Interviewer: A phenylalanine on a strand, right beside a loop tryptophan, marks this site on a DUF1036 domain-containing protein from Planctomycetaceae.

The target reads: MTLRCLSTSLLFTLLLTATAVAQEMTPYSFKNQTSTSVWVAVGFNENGNFVSSGWFEVKPNATLTGFGTYDGVVYYSAFAWDGQKRTAKWGGNDKRVFVEDPSEGFRLVESETRTGGKIKKVGMKKVKITQSGQSIVLR

The starting antibody Fv reads: VH: EVQLQQSGPELVKPGASVKMSCKASGYTFTGSFMHWVKQKPGQGLEWIGYINVYTGNTKYNEKFKGKATLTSDKSSSTAYMELSSLTSEDSAVYYCARDYPMEYWGQGTLVTVSA VL: DIVMTQSPATLSVTPGDRVSLSCRASQSYDLSVHWYRQKSHESPRLLIKYDSTLDSGIPSRFSGSGSGSDFTLSINSVEPEDVGVYYCQNSYYSPYTFGSGTKLEIK

Here is the predicted structure of the unmutated complex.
């Protein structure tokens, strides 16, 4: 990552600043190439902590943007939902990640989270995000 | 280091609408949810709903559907809440709070509905 | 909607006392709660998340426990700075309701 130019000047040169420069996110998206809604949970590193968040609905044949990663790595798990049951699953076993299920919105910090109630661990697939705007395709 | 700066107090007439803002600064990313909470003077806390600033996904407390509308501008990391058809029952402090659990809170926006 | 009932409504104590604040959910099993303190004229502050985990920077005299529908926040030796209103919040079922609050006062 290139150094981010700050809106406030340092005293002399901005080219060698080693101070608290905000880390830029690399944006990515999910593209649903199926005929059903797909619900996605993600996991990522933030400031030395692993964080998981979800569930996000990606409508049939739609692309959902607004996701980002600070270190070029994201984990995800997903399932297709037809209104009554889960009909397909995406993910893997690259990492066991806390999610809240069922849930319409959660954000969990791994170091502060334990199983119990709706909180469980699920297997997730690791994806490297190497280009800004890269899509993770669900088919 | 996350800071939430809310817009200033509002004095409004019954029947009008008001739109307030909550700007996040510091590190913000897709896992973040902005919650809104109402507190009438001398009373407890009432959850209004949330919006994910980046994806636009929302969830509302059914009690506030039709009253509150949540929107966002991801380029400025700003969430908005609009309250419509104001009555005296809407006079309150409105907080934004980031994430779940709500670890970071704005300073609140006072709304006073007066004829 | 899940109603979060807090008791007592007001608790008057002497510094050094051990206190316990109760939060009970009206229904459901396997709930989890968060606890907040609001000092006069301030925004709420997160104290305890997911029943028992202290938020960063919260003194160890605070602790949380409970499961199912019954939850407790404890302060093992109350300090004058602990004055305020304490709220529990249902974290699992929308709407994410808050309890009615317990006001902690120093005699």
């Amino acid at each position: 990552m290139t150094l981010r130019c700050l809106s406030t000047s340092l005293l002399f040169t901005l080219l060698l600043t080693a101070t608290a420069v905000a880390q830029e996110m690399t944006p990515y998206s999910f593209k649903n190439q199926t005929s059903t809604s797909v619900w996605v949970a993600v996991g990522f590193n933030e400031n030395g902590n692993f964080v998981s968040s979800g569930w996000f609905e990606v409508k049939p044949n739609a692309t959902l943007t607004g996701f980002g990663t600070y270190d070029g790595v994201v984990y995800y798990s997903a399932f297709a939902w037809d209104g009554q049951k889960r009909t397909a699953k995406w993910g893997g076993n690259d990492k066991r990640v806390f999610v809240e299920d069922p849930s319409e919105g959660f954000r969990l910090v791994e170091s502060e989270t334990r199983t119990g109630g709706k909180i469980k661990k699920v297997g997730m697939k690791k994806v490297k995000i190497t280009q800004s705007g890269q899509s993770i395709v669900l088919r | 280091e996350v800071q939430l700066q809310q817009s200033g107090p509002e004095l409004v007439k019954p029947g009008a609408s008001v739109k307030m803002s909550c700007k996040a600064s510091g590190y913000t990313f897709t896992g973040s949810f902005m919650h809104w909470v109402k507190q009438k003077p001398g009373q407890g806390l009432e959850w209004i709903g949330y919006i994910n600033v980046y994806t636009g996904n929302t969830k509302y407390n059914e009690k506030f559907k039709g009253k509150a509308t949540l929107t966002s501008d991801k380029s400025s990391s700003t969430a908005y809440m609009e309250l419509s058809s104001l009555t005296s029952e809407d006079s309150a402090v409105y907080y934004c709070a980031r994430d779940y659990p709500m670890e970071y809170w704005g300073q609140g926006t006072l709304v006073t509905v007066s004829a | 909607d899940i109603v979060m009932t807090q008791s007592p409504a007001t608790l008057s104590v002497t510094p050094g006392d051990r206190v316990s604040l109760s939060c009970r959910a009206s229904q459901s099993y396997d709930l989890s709660v968060h606890w907040y303190r609001q000092k006069s004229h301030e925004s709420p502050r997160l104290l305890i998340k997911y029943d028992s985990t202290l938020d960063s920077g919260i003194p160890s005299r605070f602790s949380g426990s409970g499961s199912g529908s019954d939850f407790t926040l404890s302060i093992n030796s109350v300090e004058p700075e602990d004055v305020g209103v304490y709220y529990c919040q249902n974290s699992y079922y929308s709407p994410y309701t808050f309890g009615s609050g317990t006001k902690l006062e120093i005699k």

How should we take the results?

Designer: Every gain, loss or tie is estimated by computation rather than measured, as is every structure. Numbering is sequential along each chain. The starting Fv, our first baseline, has no reliably modelled placement on the target.

Interviewer: So heavy N52, in CDR-H2, has no known partner. After N52→F, is the Fv predicted to bind more or less avidly?

Designer: Less avidly, the prediction says. The placement stays uncertain, so contacts offer no explanation.

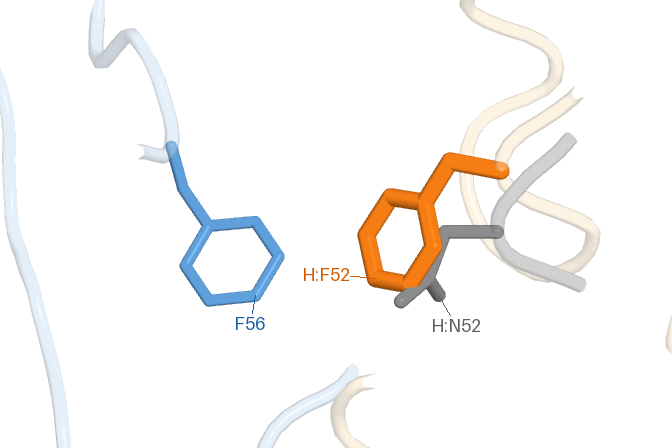
Heavy N52→F near target F56, with the old side chain gray, the new one orange and target residues blue. Only one of the repeated predictions is pictured each time, with dashes for its possible hydrogen bonds; the text follows the consensus of the predictions, so the two can differ.

Interviewer: Light K49, in the framework, also lacks a known partner. Is K49→E bad news for predicted binding?

Designer: Yes, predicted binding suffers. The charge is reversed, but without a dependable placement I can't say what it meets.

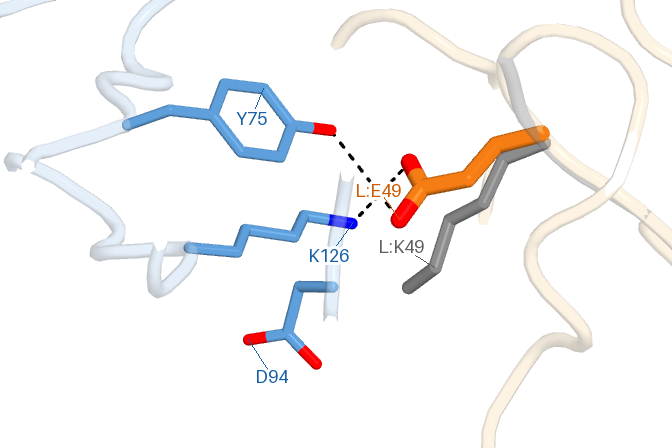
Light K49→E with target Y75, D94 and K126, the old binder overlaid on the new pose.

Interviewer: Heavy F33, in CDR-H1, is likewise unplaced. Is F33→E expected to make a better binder?

Designer: No, a worse one in the model, still without a settled position. Trading a ring for a charge may remove useful nonpolar surface.

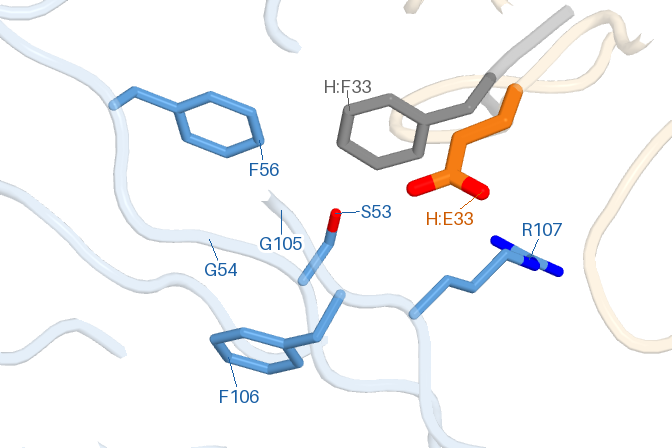
Heavy F33→E near target F56, G105 and R107.

Interviewer: Now heavy F29→M, Y50→R and Y100→F together, one in each heavy CDR, none with established contacts. Is the modelled binding more avid or less?

Designer: More avid, by prediction, and a credible complex emerges. Heavy M29 nestles against target F56, L64, G66 and F67, with a backbone-to-backbone hydrogen bond to G66. Heavy R50 hydrogen-bonds to target E104's backbone, while heavy F100 grazes target R107. Flexible methionine plausibly suits that hydrophobic patch, but no single replacement can take the credit. This mutant becomes the baseline.

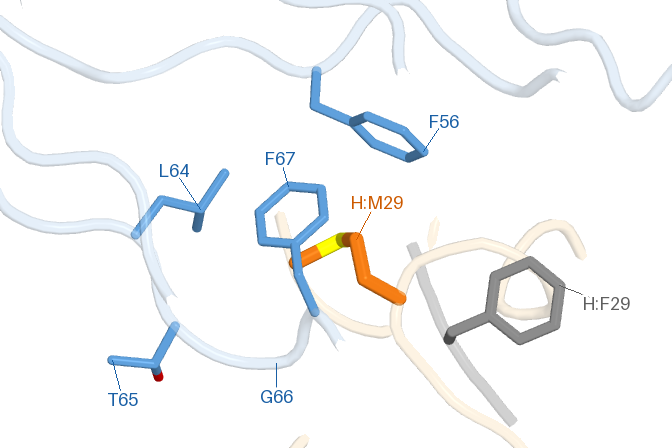
Heavy F29→M with target F56, L64, G66 and F67, the old binder overlaid on the new pose.

Interviewer: Heavy T28, in CDR-H1, rests against target M25. Does T28→R spell trouble?

Designer: Yes, computed binding drops. The arginine's backbone hydrogen-bonds to target Y70 and heavy T55 reaches target L64, but the Fv shifts. Heavy M29 loses target F56, L64 and its bond to G66, which probably outweighs the gains.

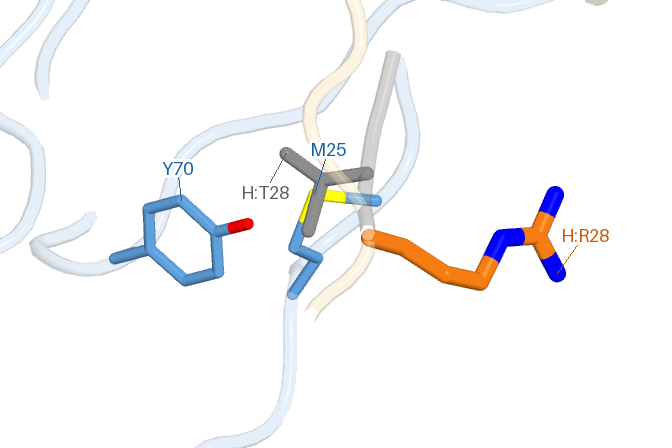
Heavy T28→R with target M25 and Y70, the old binder overlaid on the new pose.

Interviewer: Light Y92, in CDR-L3, lies against target K118 and makes a backbone hydrogen bond to it. Is Y92→R an improvement?

Designer: No, it is predicted to bind worse. The Fv sits differently, with the arginine near target R114. Losing the ring's packing and bringing positive charges together may both cost something.

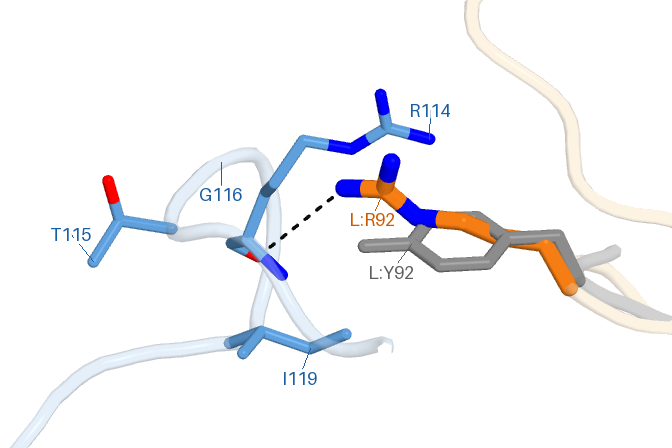
Light Y92→R near target R114 and I119, the old binder overlaid on the new pose.

Interviewer: Heavy S32, in CDR-H1, makes no lasting contact. After S32→Y, is computed binding tighter or looser?

Designer: Far looser, by prediction, and the placement becomes unreliable. Perhaps the loop has no room for a ring there.

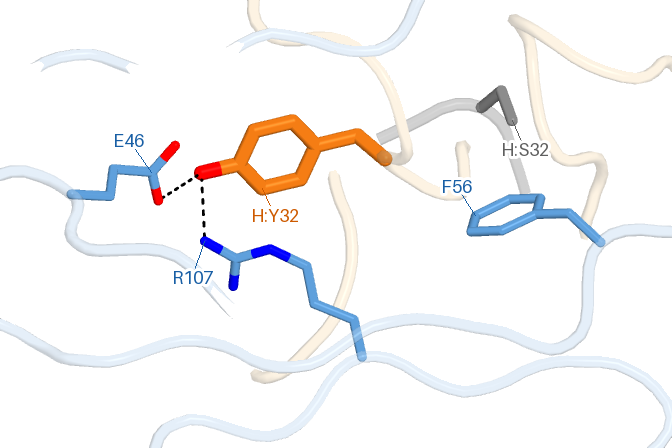
Heavy S32→Y near target E46, F56 and R107.

Interviewer: Heavy D99, in CDR-H3, only brushes target R107. Is D99→I bad news?

Designer: No, good news: predicted binding rises. Isoleucine settles against R107, and light S52 gains a hydrogen bond to target R114. Aspartate looks like arginine's natural partner, but it formed no salt bridge here, and R107's hydrocarbon stem may prefer a nonpolar neighbor. The baseline takes on I99.

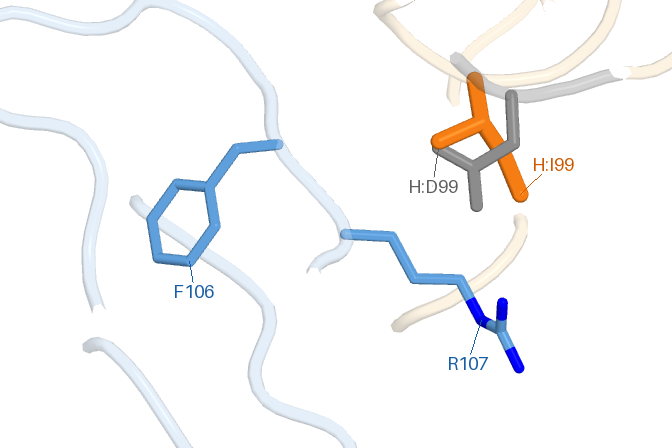
Heavy D99→I with target F106 and R107.

Interviewer: Heavy Y54 in CDR-H2 covers target T65 and G66, light Y92 meets target K118, and light Y96 in CDR-L3 skims target E104. Are heavy Y54→E, light Y92→R and light Y96→W together predicted to make a better binder?

Designer: No, a much worse one in the model, with no trustworthy placement. Two packing rings give way to charges and another grows, but I can't apportion the blame.

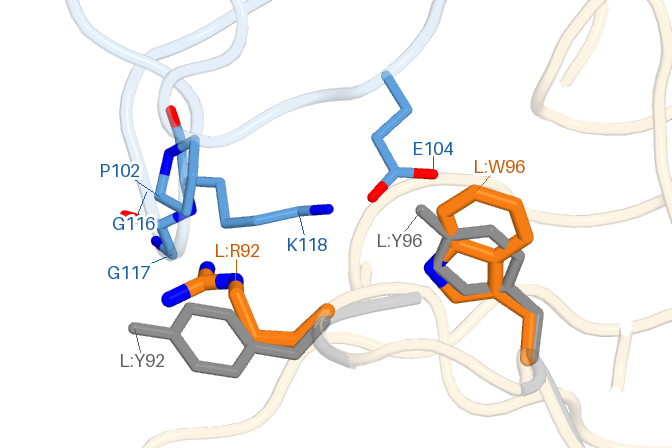
Light Y92→R and Y96→W near target E104 and K118, the mutant overlaid on the earlier pose.

Interviewer: Heavy R50 has packing, a hydrogen bond and a salt bridge with target E104. In CDR-L2, light Y50 hydrogen-bonds to target E100 and contacts it, L108 and I119, while light S52 bonds to target R114. With heavy R50→H, light Y50→E and light S52→T, how avid is the mutant expected to be?

Designer: Far less avid, the model suggests, and its position is unresolved. Glutamate beside target E100 could be repelled, though the three replacements can't be separated.

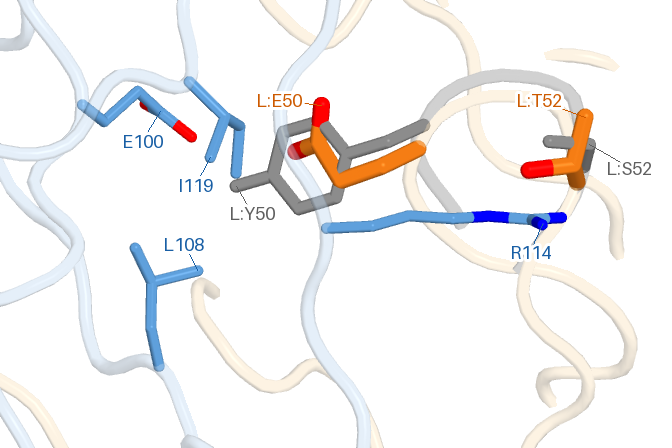
Light Y50→E and S52→T near target E100, L108, R114 and I119, the mutant overlaid on the earlier pose.

Interviewer: Light Y92 still leans on target K118. With heavy I99 present, does Y92→R alone hurt?

Designer: Yes, modelled binding suffers. The arginine touches target G117 and K118 and forms a salt bridge with E100, but light Y50 loses its hydrogen bond to that glutamate. The new bridge may simply displace a useful interaction.

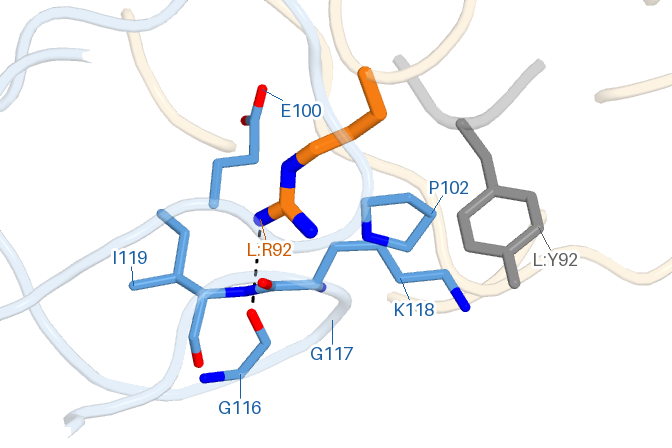
Light Y92→R with target E100, G117 and K118.

Interviewer: Light S52 hydrogen-bonds to target R114. Does S52→D make a better binder in the model?

Designer: No, a far worse one is predicted, with no dependable placement. Opposite charges ought to attract, so the contacts don't explain it. Aspartate may not fit serine's geometry.

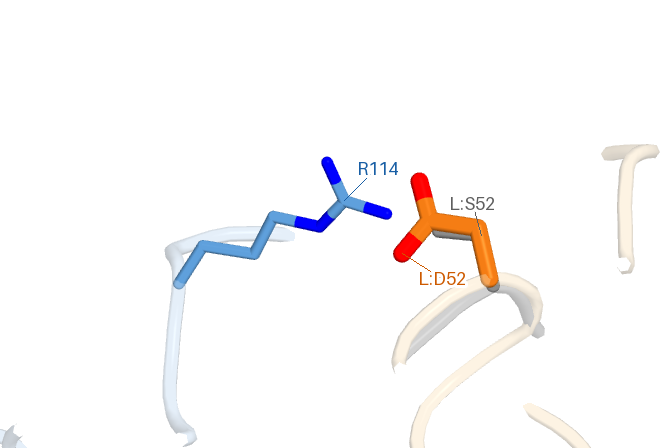
Light S52→D near target R114, the mutant overlaid on the earlier pose.

Interviewer: Light D30 in CDR-L1 grazes target G117, light Y96 grazes target E104, and light Y50 engages target E100, L108 and I119. After light D30→E, Y50→I and Y96→F, is predicted binding stronger or weaker?

Designer: Much weaker, computationally, and the placement is again uncertain. Isoleucine lacks the hydroxyl for bonding to E100, a plausible cause that this combination can't isolate.

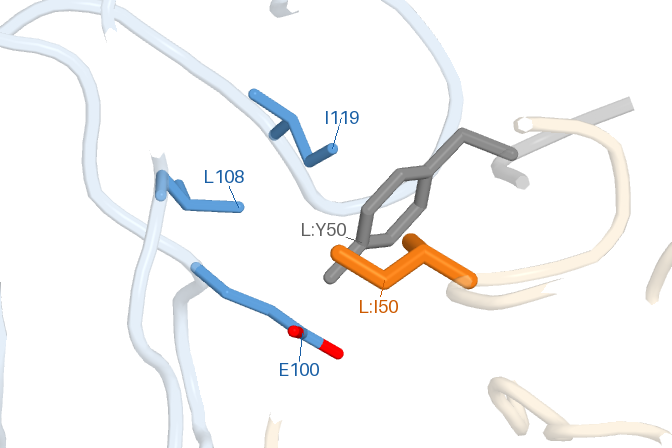
Light Y50→I near target E100, L108 and I119.

Interviewer: Heavy R50 holds target E104 through its salt bridge, packing and a bond to the backbone. Is R50→Y, restoring the starting residue, bad news?

Designer: No, very good news: predicted binding rises sharply. Tyrosine both lies against E104 and hydrogen-bonds to it. Heavy N57 gains a hydrogen bond to target E57, while heavy K59 also loses a salt bridge to E104. A rigid ring with a hydroxyl may fit this loop better than a flexible charge. This is the new baseline, and it suggests the earlier triple mutant gained despite its arginine.

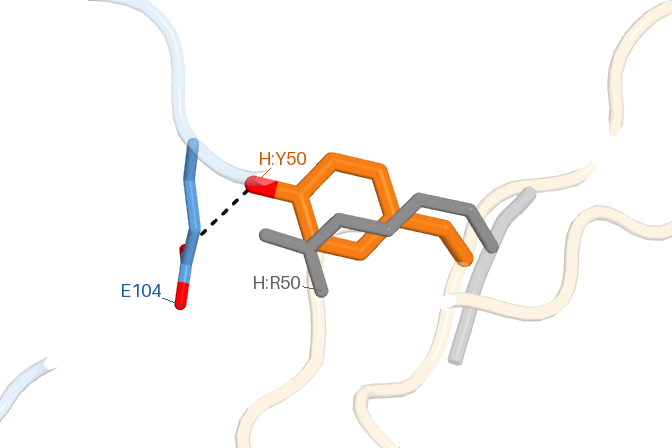
Heavy R50→Y with target E104.

Interviewer: Heavy F33 sits against target F56, E104 and G105. Does F33→Y improve the binder?

Designer: No, it is predicted to be far worse. Those contacts remain, and a hydrogen bond to target W55's backbone appears, so contacts alone don't explain the drop. Burying a hydroxyl may cost more than the bond repays.

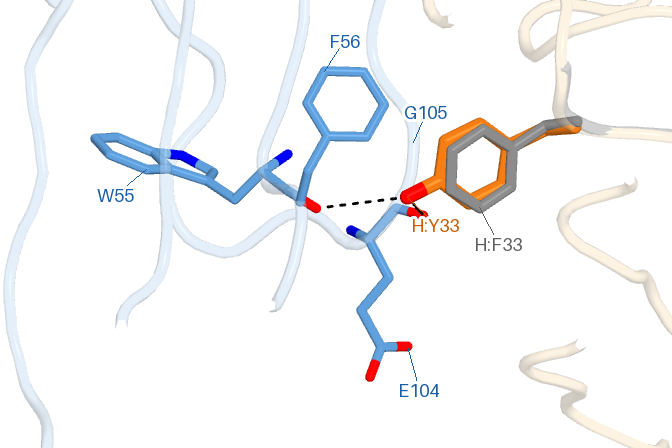
Heavy F33→Y with target W55, F56, E104 and G105, the old binder overlaid on the new pose.

Interviewer: From that same seat against target F56, E104 and G105, is the heavy F33→W mutant predicted to bind more or less avidly?

Designer: Far less avidly, by the computed estimate. Tryptophan touches target G54, F56, G105 and F106, but heavy Y50 loses its hydrogen bond to target E104, and light Y50 its bond to target E100. The bigger ring probably nudges the interface out of register.

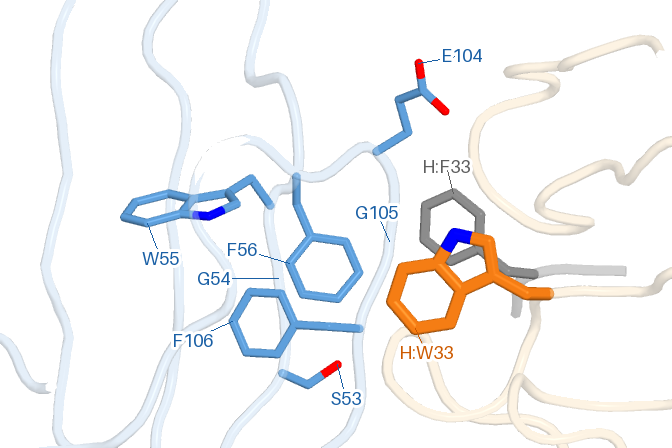
Heavy F33→W with target G54, F56, G105 and F106.

Interviewer: Which design comes out best overall?

Designer: The baseline with heavy Y50 restored. It differs from the start by heavy F29→M, D99→I and Y100→F, and is predicted to bind far better, with a confidently modelled interface.

Its sequence is: VH: EVQLQQSGPELVKPGASVKMSCKASGYTMTGSFMHWVKQKPGQGLEWIGYINVYTGNTKYNEKFKGKATLTSDKSSSTAYMELSSLTSEDSAVYYCARIFPMEYWGQGTLVTVSA VL: DIVMTQSPATLSVTPGDRVSLSCRASQSYDLSVHWYRQKSHESPRLLIKYDSTLDSGIPSRFSGSGSGSDFTLSINSVEPEDVGVYYCQNSYYSPYTFGSGTKLEIK

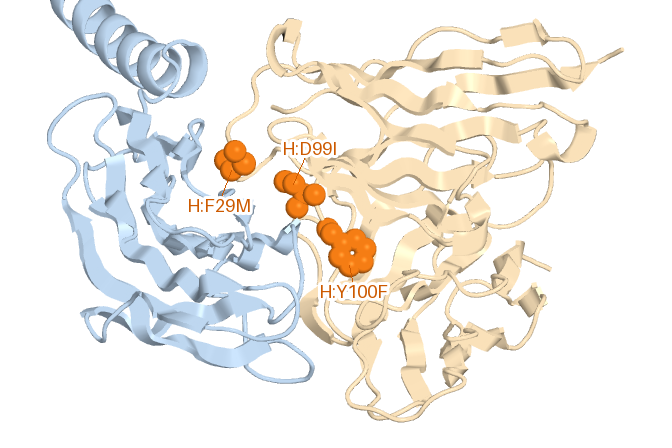
The whole final complex, with the target pale blue, the binder pale orange and side chains that differ from the start as orange spheres.

Interviewer: What does this target want from a binder?

Designer: The predictions favor nonpolar cover around target F56. Heavy M29 reaches it along with L64 and F67, heavy T30 adds contact, and heavy F33 does best as phenylalanine among the residues tried. Target R107 prefers isoleucine to aspartate at heavy 99.

They also favor hydrogen-bonding tyrosines at heavy 50 and light 50, facing target E104 and E100. Light Y92 lies along target K118, little light S52 bonds to target R114, and light K49 forms a salt bridge with target E112.

They disfavor bulk at heavy 28 and 32, a larger or more polar side chain at heavy 33, and charges added just because an opposite charge is nearby. In these models, a new bond is a poor trade when it disturbs existing ones.